Engineer: The target is a Mycobacteriales protein containing a phosphotyrosine protein phosphatase I domain. Its sequence, possibly just that domain, is: MRILFVCTGNICRSPTAERLADAHAISGLHTESAGIHAVVGHPIETTAAAVLESMGADSKNFSARRFVPAMAKDADLILTMTLEQRASVLSQAPMALRKTFTLTEAASLVESGARTVPELSAARPRIRVPAADILDPIGGDAEVFKATANAIAGSLSTLLSGLAI

The starting binder is a nanobody: EVQLVESGGGLVQPGGSLRLSCAASGFKFGLNYMSWVRQAPGKGLEWVATIEPVDDDTDYVDSVKGRFTISRDNAKKSLYLQMNSLRAEDTAVYYCAKTIGPSYRIAYRGQGTLVTVSS

Backbone model:
């Protein structure tokens, strides 16, 4: 299974999600990330990288890249950090409608019993309580970066424990 | 393959203590929710305690707060439940579980270890 994580800059949230998901070491799982307005070529932001390393994941050898529709075509599942980013992905790649969710939304659907991407898509219209966006930590202190990374880690634990890979 | 193996159950008097252990394998232990659940004779499963991924924040059912402590050692891939001030109503089969999200839905559980609290 190939999962594409998407945020805006591809230097904080989506690299954290990519590298934490990789740290689960799940056989058959491939993770990548991109940004709607990426800081192309940039490594993971320094504070985010330090937090990621403290969680036991690797922050090295990362280069930010811009989201393009071909990436959506290649992914089995697309996970954005916010609803606005989901809308941006779908505006560029409308064929990805049935495989594009926010991370917290997908985790919520898995927690409720969905195990496959088609099941996520079928269950999405039944969400009664909207899942919270994972907001940008840029401009906050180290505590804000840690809180953001912990929210990503919790959603990934939920998602990857229930998803059929 | 996910495997969870509980140990440390036994017979204990009211007011006594036991420490349960669970050996885990087949997944990244420290990145996952881990829980203890129990089943008293003739009853359904009851959630007891959870330890959260990464930060190791803990949560307990009200009936065990202040008496039971969940902990883990990520290097040893081991989950623990220290049970103090045991009561007859704590008699149950205790299961180690890999659980999903804040609802603590069970993804995997072990075969359990019996705790009997009796005079």
């Amino acid at each position: 299974m190939r999962i594409l994580f998407v945020c805006t800059g591809n230097i904080c949230r989506s690299p954290t999600a990519e590298r934490l998901a990789d740290a689960h070491a799940i056989s058959g799982l491939h993770t990548e990330s991109a940004g709607i307005h990426a800081v192309v070529g940039h490594p993971i932001e320094t504070t985010a990288a330090a937090v990621l390393e403290s969680m036991g994941a690797d922050s090295k050898n990362f280069s930010a890249r811009r989201f393009v529709p071909a990436m959506a075509k290649d992914a089995d599942l697309i996970l954005t950090m916010t609803l606005e980013q989901r809308a941006s992905v779908l505006s560029q790649a409308p064929m990805a409608l049935r495989k594009t969710f926010t991370l917290t939304e997908a985790a919520s659907l898995v927690e409720s019993g969905a195990r496959t991407v088609p099941e996520l898509s079928a269950a999405r219209p039944r969400i009664r309580v909207p899942a919270a966006d994972i907001l940008d930590p840029i401009g906050g202190d180290a505590e804000v970066f840690k809180a953001t990374a912990n929210a990503i880690a919790g959603s990934l634990s939920t998602l990857l424990s229930g998803l059929a890979i | 393959e996910v495997q969870l193996v509980e140990s440390g159950g036994g017979l204990v008097q009211p007011g006594g203590s036991l420490r349960l252990s669970c050996a885990a394998s087949g997944f990244k232990f420290g990145l996952n929710y881990m829980s203890w659940v129990r089943q008293a004779p003739g009853k359904g499963l009851e959630w007891v305690a959870t330890i959260e991924p990464v930060d190791d924040d803990t949560d307990y059912v009200d009936s065990v707060k202040g008496r039971f402590t969940i902990s883990r050692d990520n290097a040893k891939k081991s989950l623990y439940l220290q049970m103090n001030s045991l009561r007859a109503e704590d008699t149950a089969v205790y299961y180690c579980a890999k659980t999903i999200g804040p609802s603590y839905r069970i993804a995997y559980r072990g075969q359990g270890t019996l705790v009997t609290v009796s005079s």

Where does it sit?

Analyst: On a mostly helical surface that includes target Ala23, His24, Met55, Val110, Glu111 and the stretch from Asn150 to Gly162. Numbering is sequential along each chain, not by an antibody scheme. All structures and binding effects here, however plausible, are computed rather than measured.

Engineer: How does the candidate S103L+R105N, in CDR3, fare?

Analyst: Predicted binding is reduced. In the starting binder, Ser103 hydrogen-bonds to target Glu111, and Arg105 to the backbone of target Val110 and Glu111. The candidate has no reliable placement. Leucine lacks the hydroxyl and asparagine lacks arginine's reach, so either could be responsible.

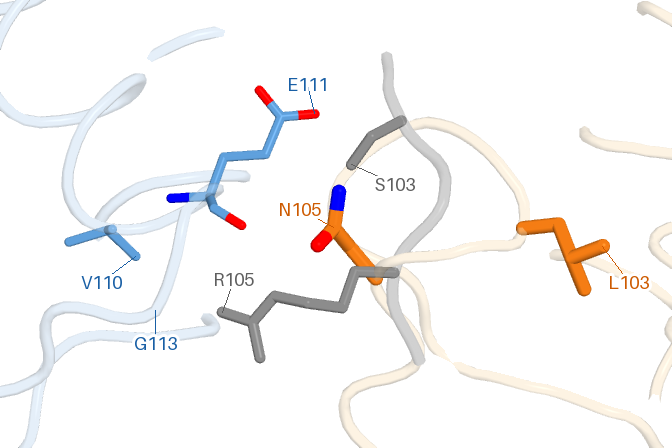
S103L+R105N near target Val110, Glu111 and Gly113, with old side chains gray, new ones orange and target residues blue. Here and below, any dashes link polar atoms that lie close in one sampled model; only those that persist from model to model count as bonds in the text.

Engineer: What about I100V+P102S, in the same loop?

Analyst: It is less likely to bind than the start, by the model. Binder Ile100 rests against target Thr158 and Ser161, and binder Pro102 against target Glu111. The new contacts are uncertain, but trimming a hydrophobic side chain while removing a rigid proline may loosen the loop.

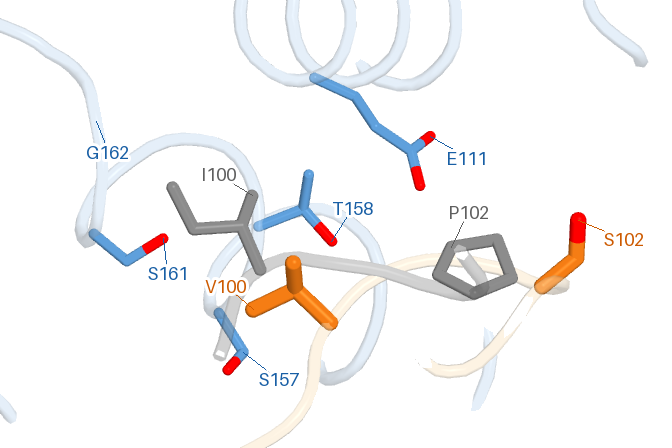
I100V+P102S with target Glu111, Thr158, Ser161 and Gly162.

Engineer: And N32Q, in CDR1?

Analyst: That is predicted to be damaging, so the start remains the current lead. Binder Asn32 hydrogen-bonds to target Ser157 and Ser161. No dependable pose emerges with glutamine, whose extra methylene may carry the amide past those serines.

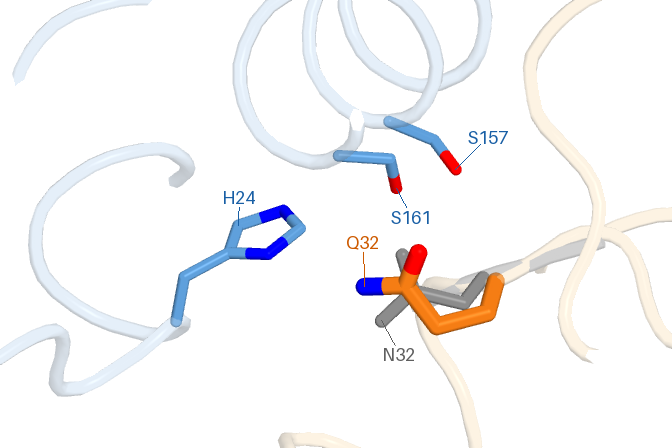
N32Q beside target His24, Ser157 and Ser161.

Engineer: What does G30Q do in CDR1?

Analyst: Predicted binding is improved, and this becomes the current lead. Binder Gly30 has no lasting contact, whereas Gln30 hydrogen-bonds to the backbone of target Met55. Binder Lys28 also gains packing against target Ala23. A polar side chain seems to reach backbone that glycine cannot.

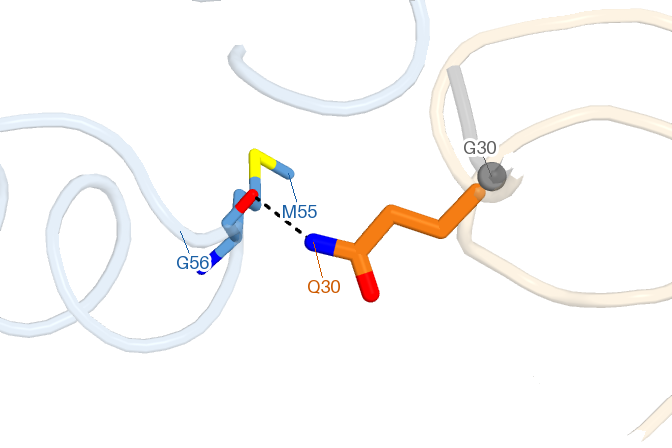
G30Q with target Met55 and Gly56.

Engineer: Suppose we add I100V+Y104G in CDR3.

Analyst: The pair is predicted to be advantageous and joins G30Q in the current lead. Binder Val100 keeps isoleucine's contacts with target Thr158 and Ser161 and adds Gly162. Binder Tyr104 only grazes target Glu111, and glycine there makes no steady contact. Elsewhere, binder Tyr33 gains a backbone hydrogen bond to target Ser157, while binder Ser103 stops packing against target Glu111. The smaller residues may let the loop settle differently. Neither change earns the credit alone, especially as I100V loses when paired with P102S.

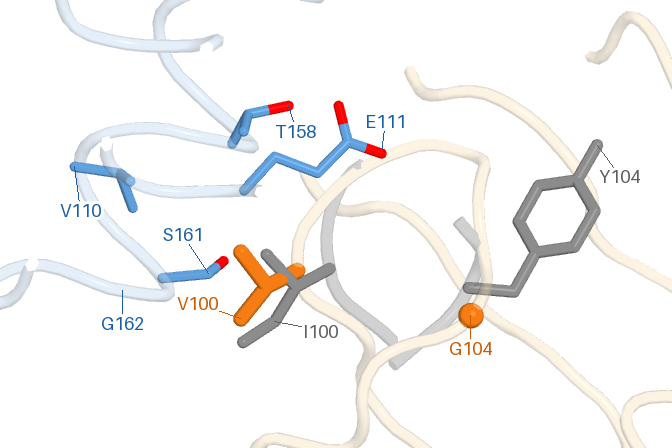
I100V+Y104G with target Val110, Glu111, Thr158, Ser161 and Gly162.

Engineer: How about Q30R+N32S, in CDR1?

Analyst: Predicted binding is reduced. In the current lead, Gln30 now only brushes target Ser54 and Met55, while arginine bonds to the backbone of the former and lies against the latter. But serine at binder position 32 gives up asparagine's hydrogen bond to target Ser161 and scarcely reaches Ser157. Binder Tyr33 loses its backbone bond, and binder Val100 its packing on target Ser161. Those losses plausibly outweigh arginine's gains.

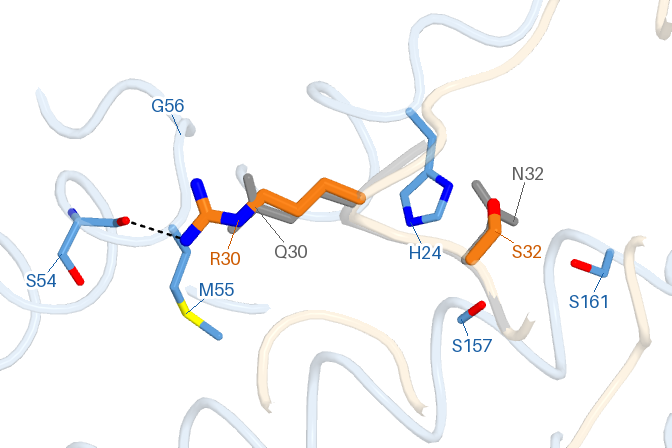
Q30R+N32S with target Ser54, Met55, Ser157 and Ser161.

Engineer: And Y33F, which removes a hydroxyl from CDR1?

Analyst: The model makes it less likely to bind. Tyrosine lies against target Gly154 and Ser157, with a backbone bond to the latter. Phenylalanine lies against target Asn150 and Gly154 in a shifted pose. Binder Gln30 gains contact with target Ser54 and Met55, and binder Asn32 switches from target Ser161 to Ser157, but binder Leu31 and Lys98 lose their hydrogen bonds. The hydroxyl may help hold the original alignment.

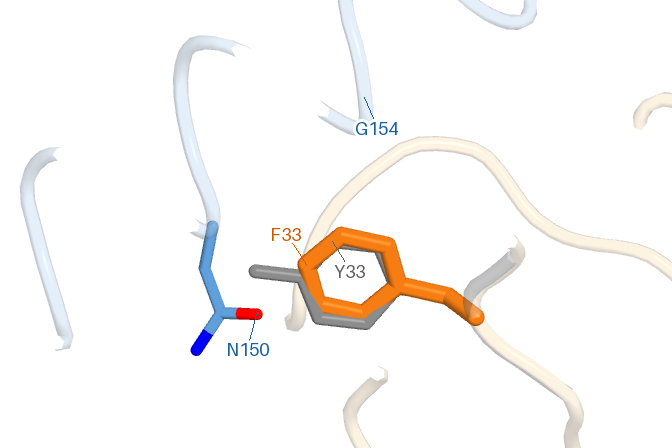
Y33F with target Asn150 and Gly154, the old binder laid onto the new pose.

Engineer: What happens with S103R, in CDR3?

Analyst: This candidate is more likely to bind, by the model, and becomes the current lead. Serine's hydrogen bonds to target Glu111 disappear, and arginine only skims that residue. Binder Pro102 also loses its packing there, and binder Leu31 its backbone bond to target Ser157. The contacts do not explain the gain, though attraction between arginine and glutamate might contribute.

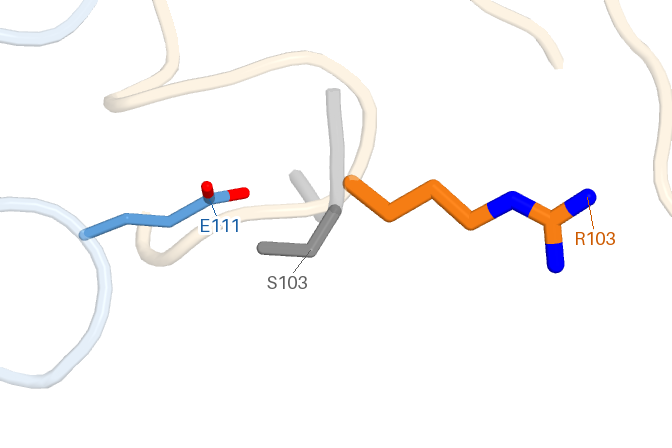
S103R beside target Glu111.

Engineer: What about Y33Q+P102N, spanning CDR1 and CDR3?

Analyst: Predicted binding is sharply reduced. Binder Tyr33 covers target Gly154 and Ser157, while binder Pro102 now hardly meets target Glu111. The candidate cannot be placed with confidence. Glycine leaves room on a helix for a flat ring, so losing tyrosine may matter, but so may losing proline's stiffness.

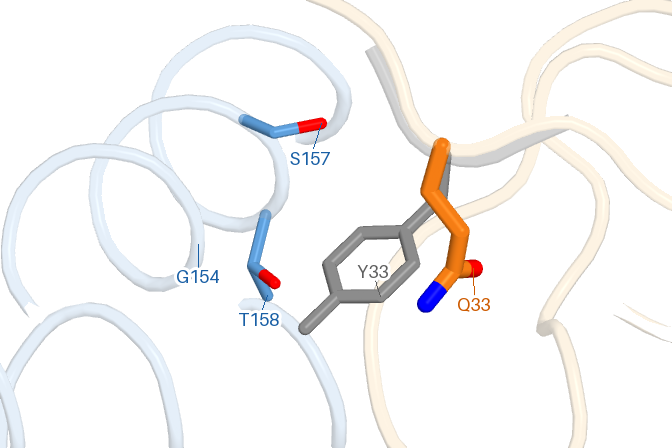
Y33Q with target Gly154, Ser157 and Thr158.

Engineer: And R105S, in CDR3?

Analyst: It is predicted to be very damaging. Binder Arg105 hydrogen-bonds to the backbone of target Val110, despite lying near the like-charged target Arg115. Serine removes that repulsion but makes no stable contact, which suggests that reaching the backbone matters more.

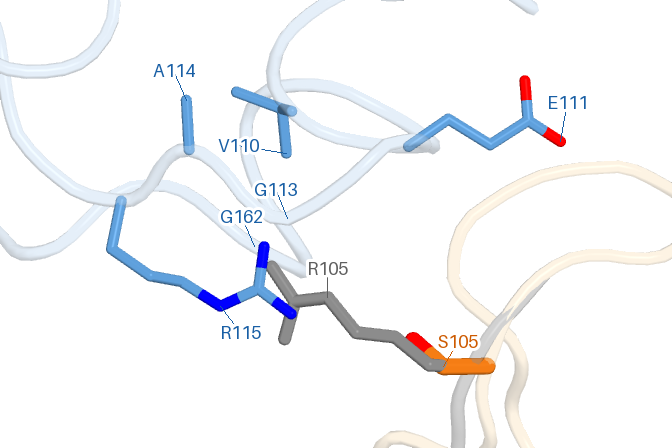
R105S with target Val110, Glu111 and Arg115.

Engineer: How does P53I+K98N, in CDR2 and CDR3, compare?

Analyst: By the model, it is far less likely to bind. Binder Pro53 sits lightly by target Ala153, Gly154 and Ser157, and binder Lys98 hydrogen-bonds to target Ser161. The candidate has no trustworthy pose, and this pair alone cannot show which change is responsible.

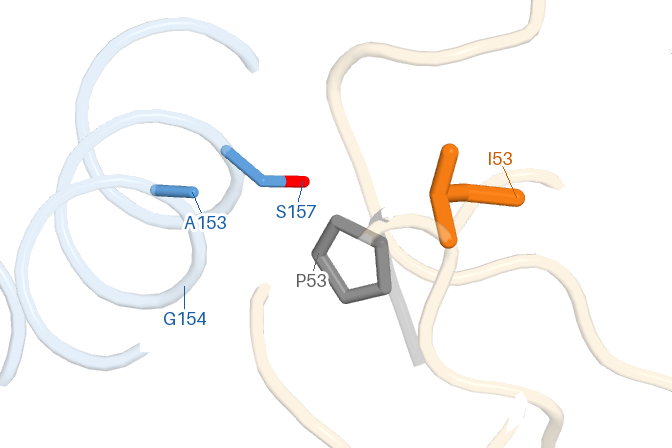
P53I near target Ala153, Gly154 and Ser157.

Engineer: What of N32H+V54L, in CDR1 and CDR2?

Analyst: Predicted binding is greatly reduced. Histidine keeps asparagine's bond to target Ser161, leucine packs against target Met55 as valine does, and binder Leu31 regains its backbone bond to target Ser157. Both replacements are bulkier, but the contacts leave the loss unexplained.

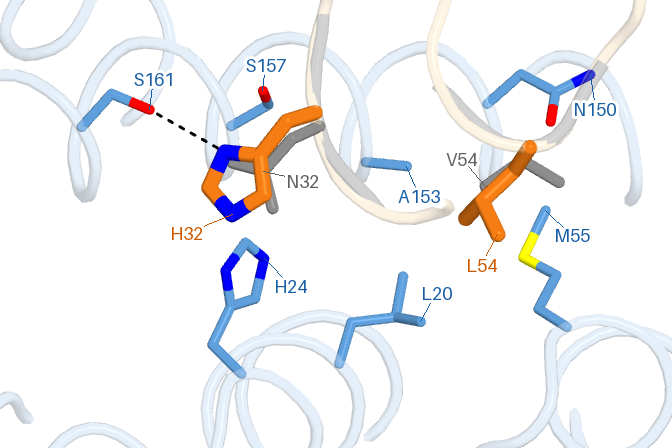
N32H+V54L with target His24, Met55, Ser157 and Ser161.

Engineer: And N32T+G104N, in CDR1 and CDR3?

Analyst: That pair is predicted to be severely damaging. In the current lead, Asn32 bonds to target Ser161, and Gly104 only grazes target Glu111. The new arrangement is uncertain. Threonine may be too short, or the loop may need glycine's flexibility.

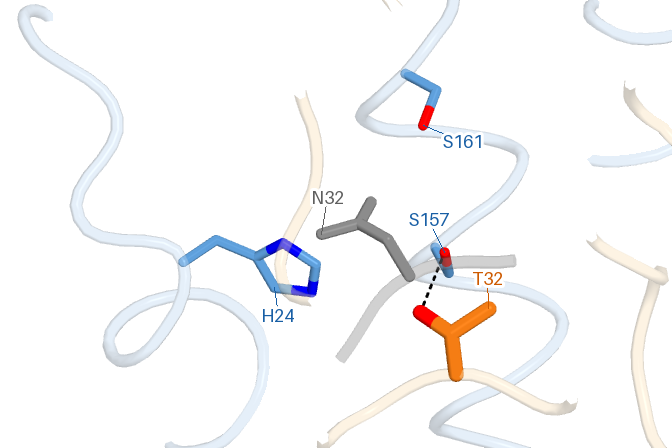
N32T with target His24, Ser157 and Ser161.

Engineer: What does P53I do by itself?

Analyst: Predicted binding is much reduced. Isoleucine packs against target Ala153, which proline only brushes. Binder Val54 gains packing against target Asn150, and binder Leu31 a backbone bond to target Ser157. Added contacts cannot account for the loss, so proline may matter for shaping CDR2.

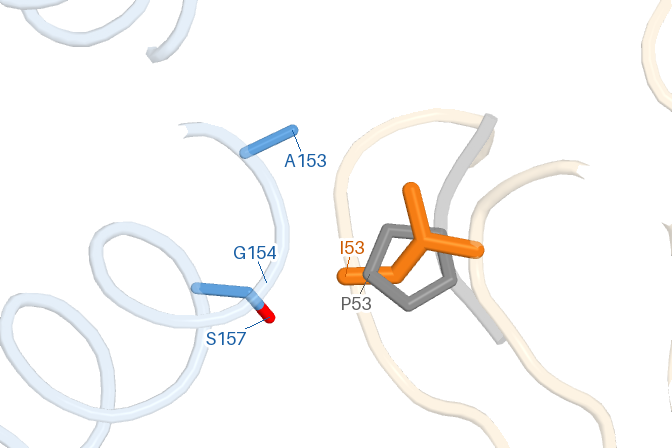
P53I with target Ala153, Gly154 and Ser157.

Engineer: And K98N alone?

Analyst: It is much less likely to bind, by the model. Asparagine still hydrogen-bonds to target Ser161, so that contact does not explain it. Lysine's length or charge may be needed at the base of CDR3. Each half of P53I+K98N is thus harmful on its own.

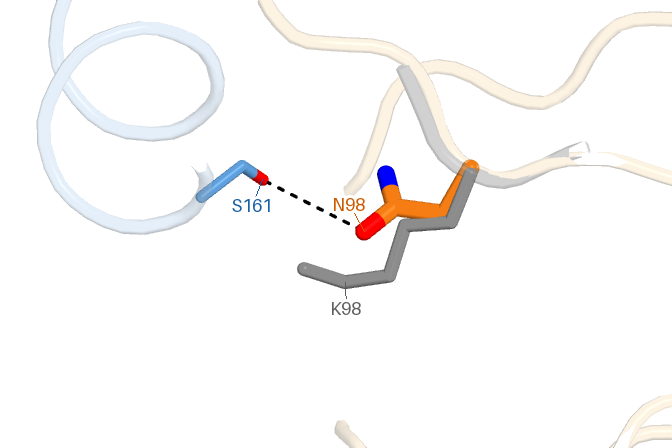
K98N beside target Ser161.

Engineer: How does N32H fare alone?

Analyst: It is predicted to be highly damaging, even without V54L. The bond to target Ser161 persists, and binder Leu31 regains its backbone bond to target Ser157, so the contacts offer no clear cause. Since glutamine also loses here, as do pairs containing serine or threonine, asparagine's particular size and shape probably matter.

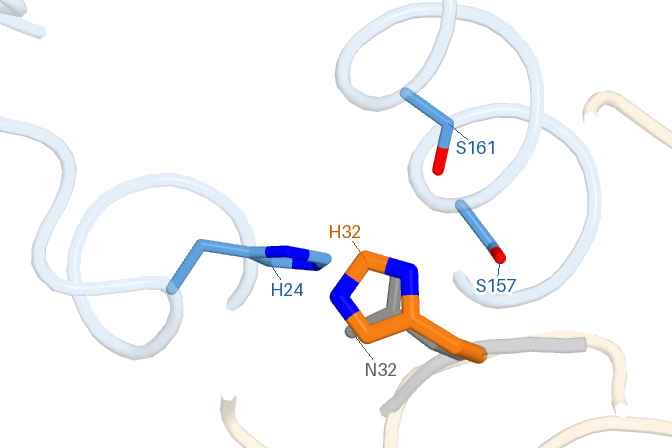
N32H with target His24, Ser157 and Ser161.

Engineer: Which design is best overall?

Analyst: The one carrying G30Q+I100V+S103R+Y104G. Its predicted binding is greatly improved over the start, and its interface is modelled with confidence. Its sequence is: EVQLVESGGGLVQPGGSLRLSCAASGFKFQLNYMSWVRQAPGKGLEWVATIEPVDDDTDYVDSVKGRFTISRDNAKKSLYLQMNSLRAEDTAVYYCAKTVGPRGRIAYRGQGTLVTVSS

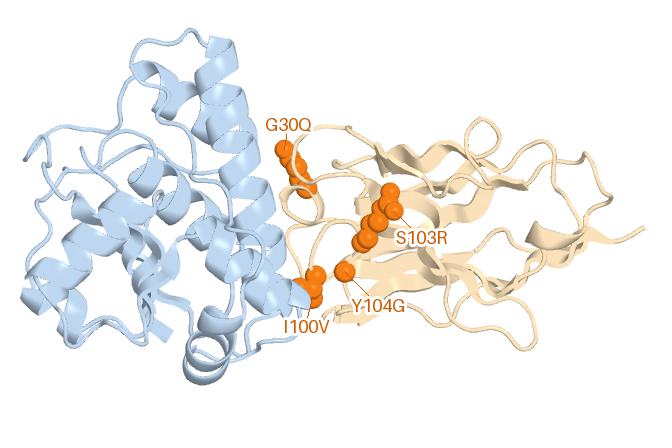
The whole final complex, with the target pale blue, the binder pale orange and side chains that differ from the start as orange spheres.

Engineer: So what does this target want from a binder?

Analyst: The predictions favor a close fit along the target helix from Asn150 to Gly162. On the binder, that means an amide at Asn32 and a long, charged Lys98, both bonding to target Ser161. It also means Tyr33's hydroxyl-bearing ring over target Gly154 and Ser157, and a compact hydrophobic Val100 against target Val110, Thr158, Ser161 and Gly162. Binder Arg105 supplies the reach to the backbone of target Val110.

Around these, binder Lys28 and Leu31 meet target His24, binder Val54 meets target Met55, and binder Asp55 bonds to target Asn150, though none is tested alone. Binder Gln30 and Arg103 are favored despite little final contact, and Gly104 is supported only together with Val100.

The predictions argue against replacing binder Asn32 or Pro53, shortening Lys98 or Arg105, or removing Tyr33's hydroxyl. Keeping a hydrogen bond or adding a contact is not enough to preserve predicted binding.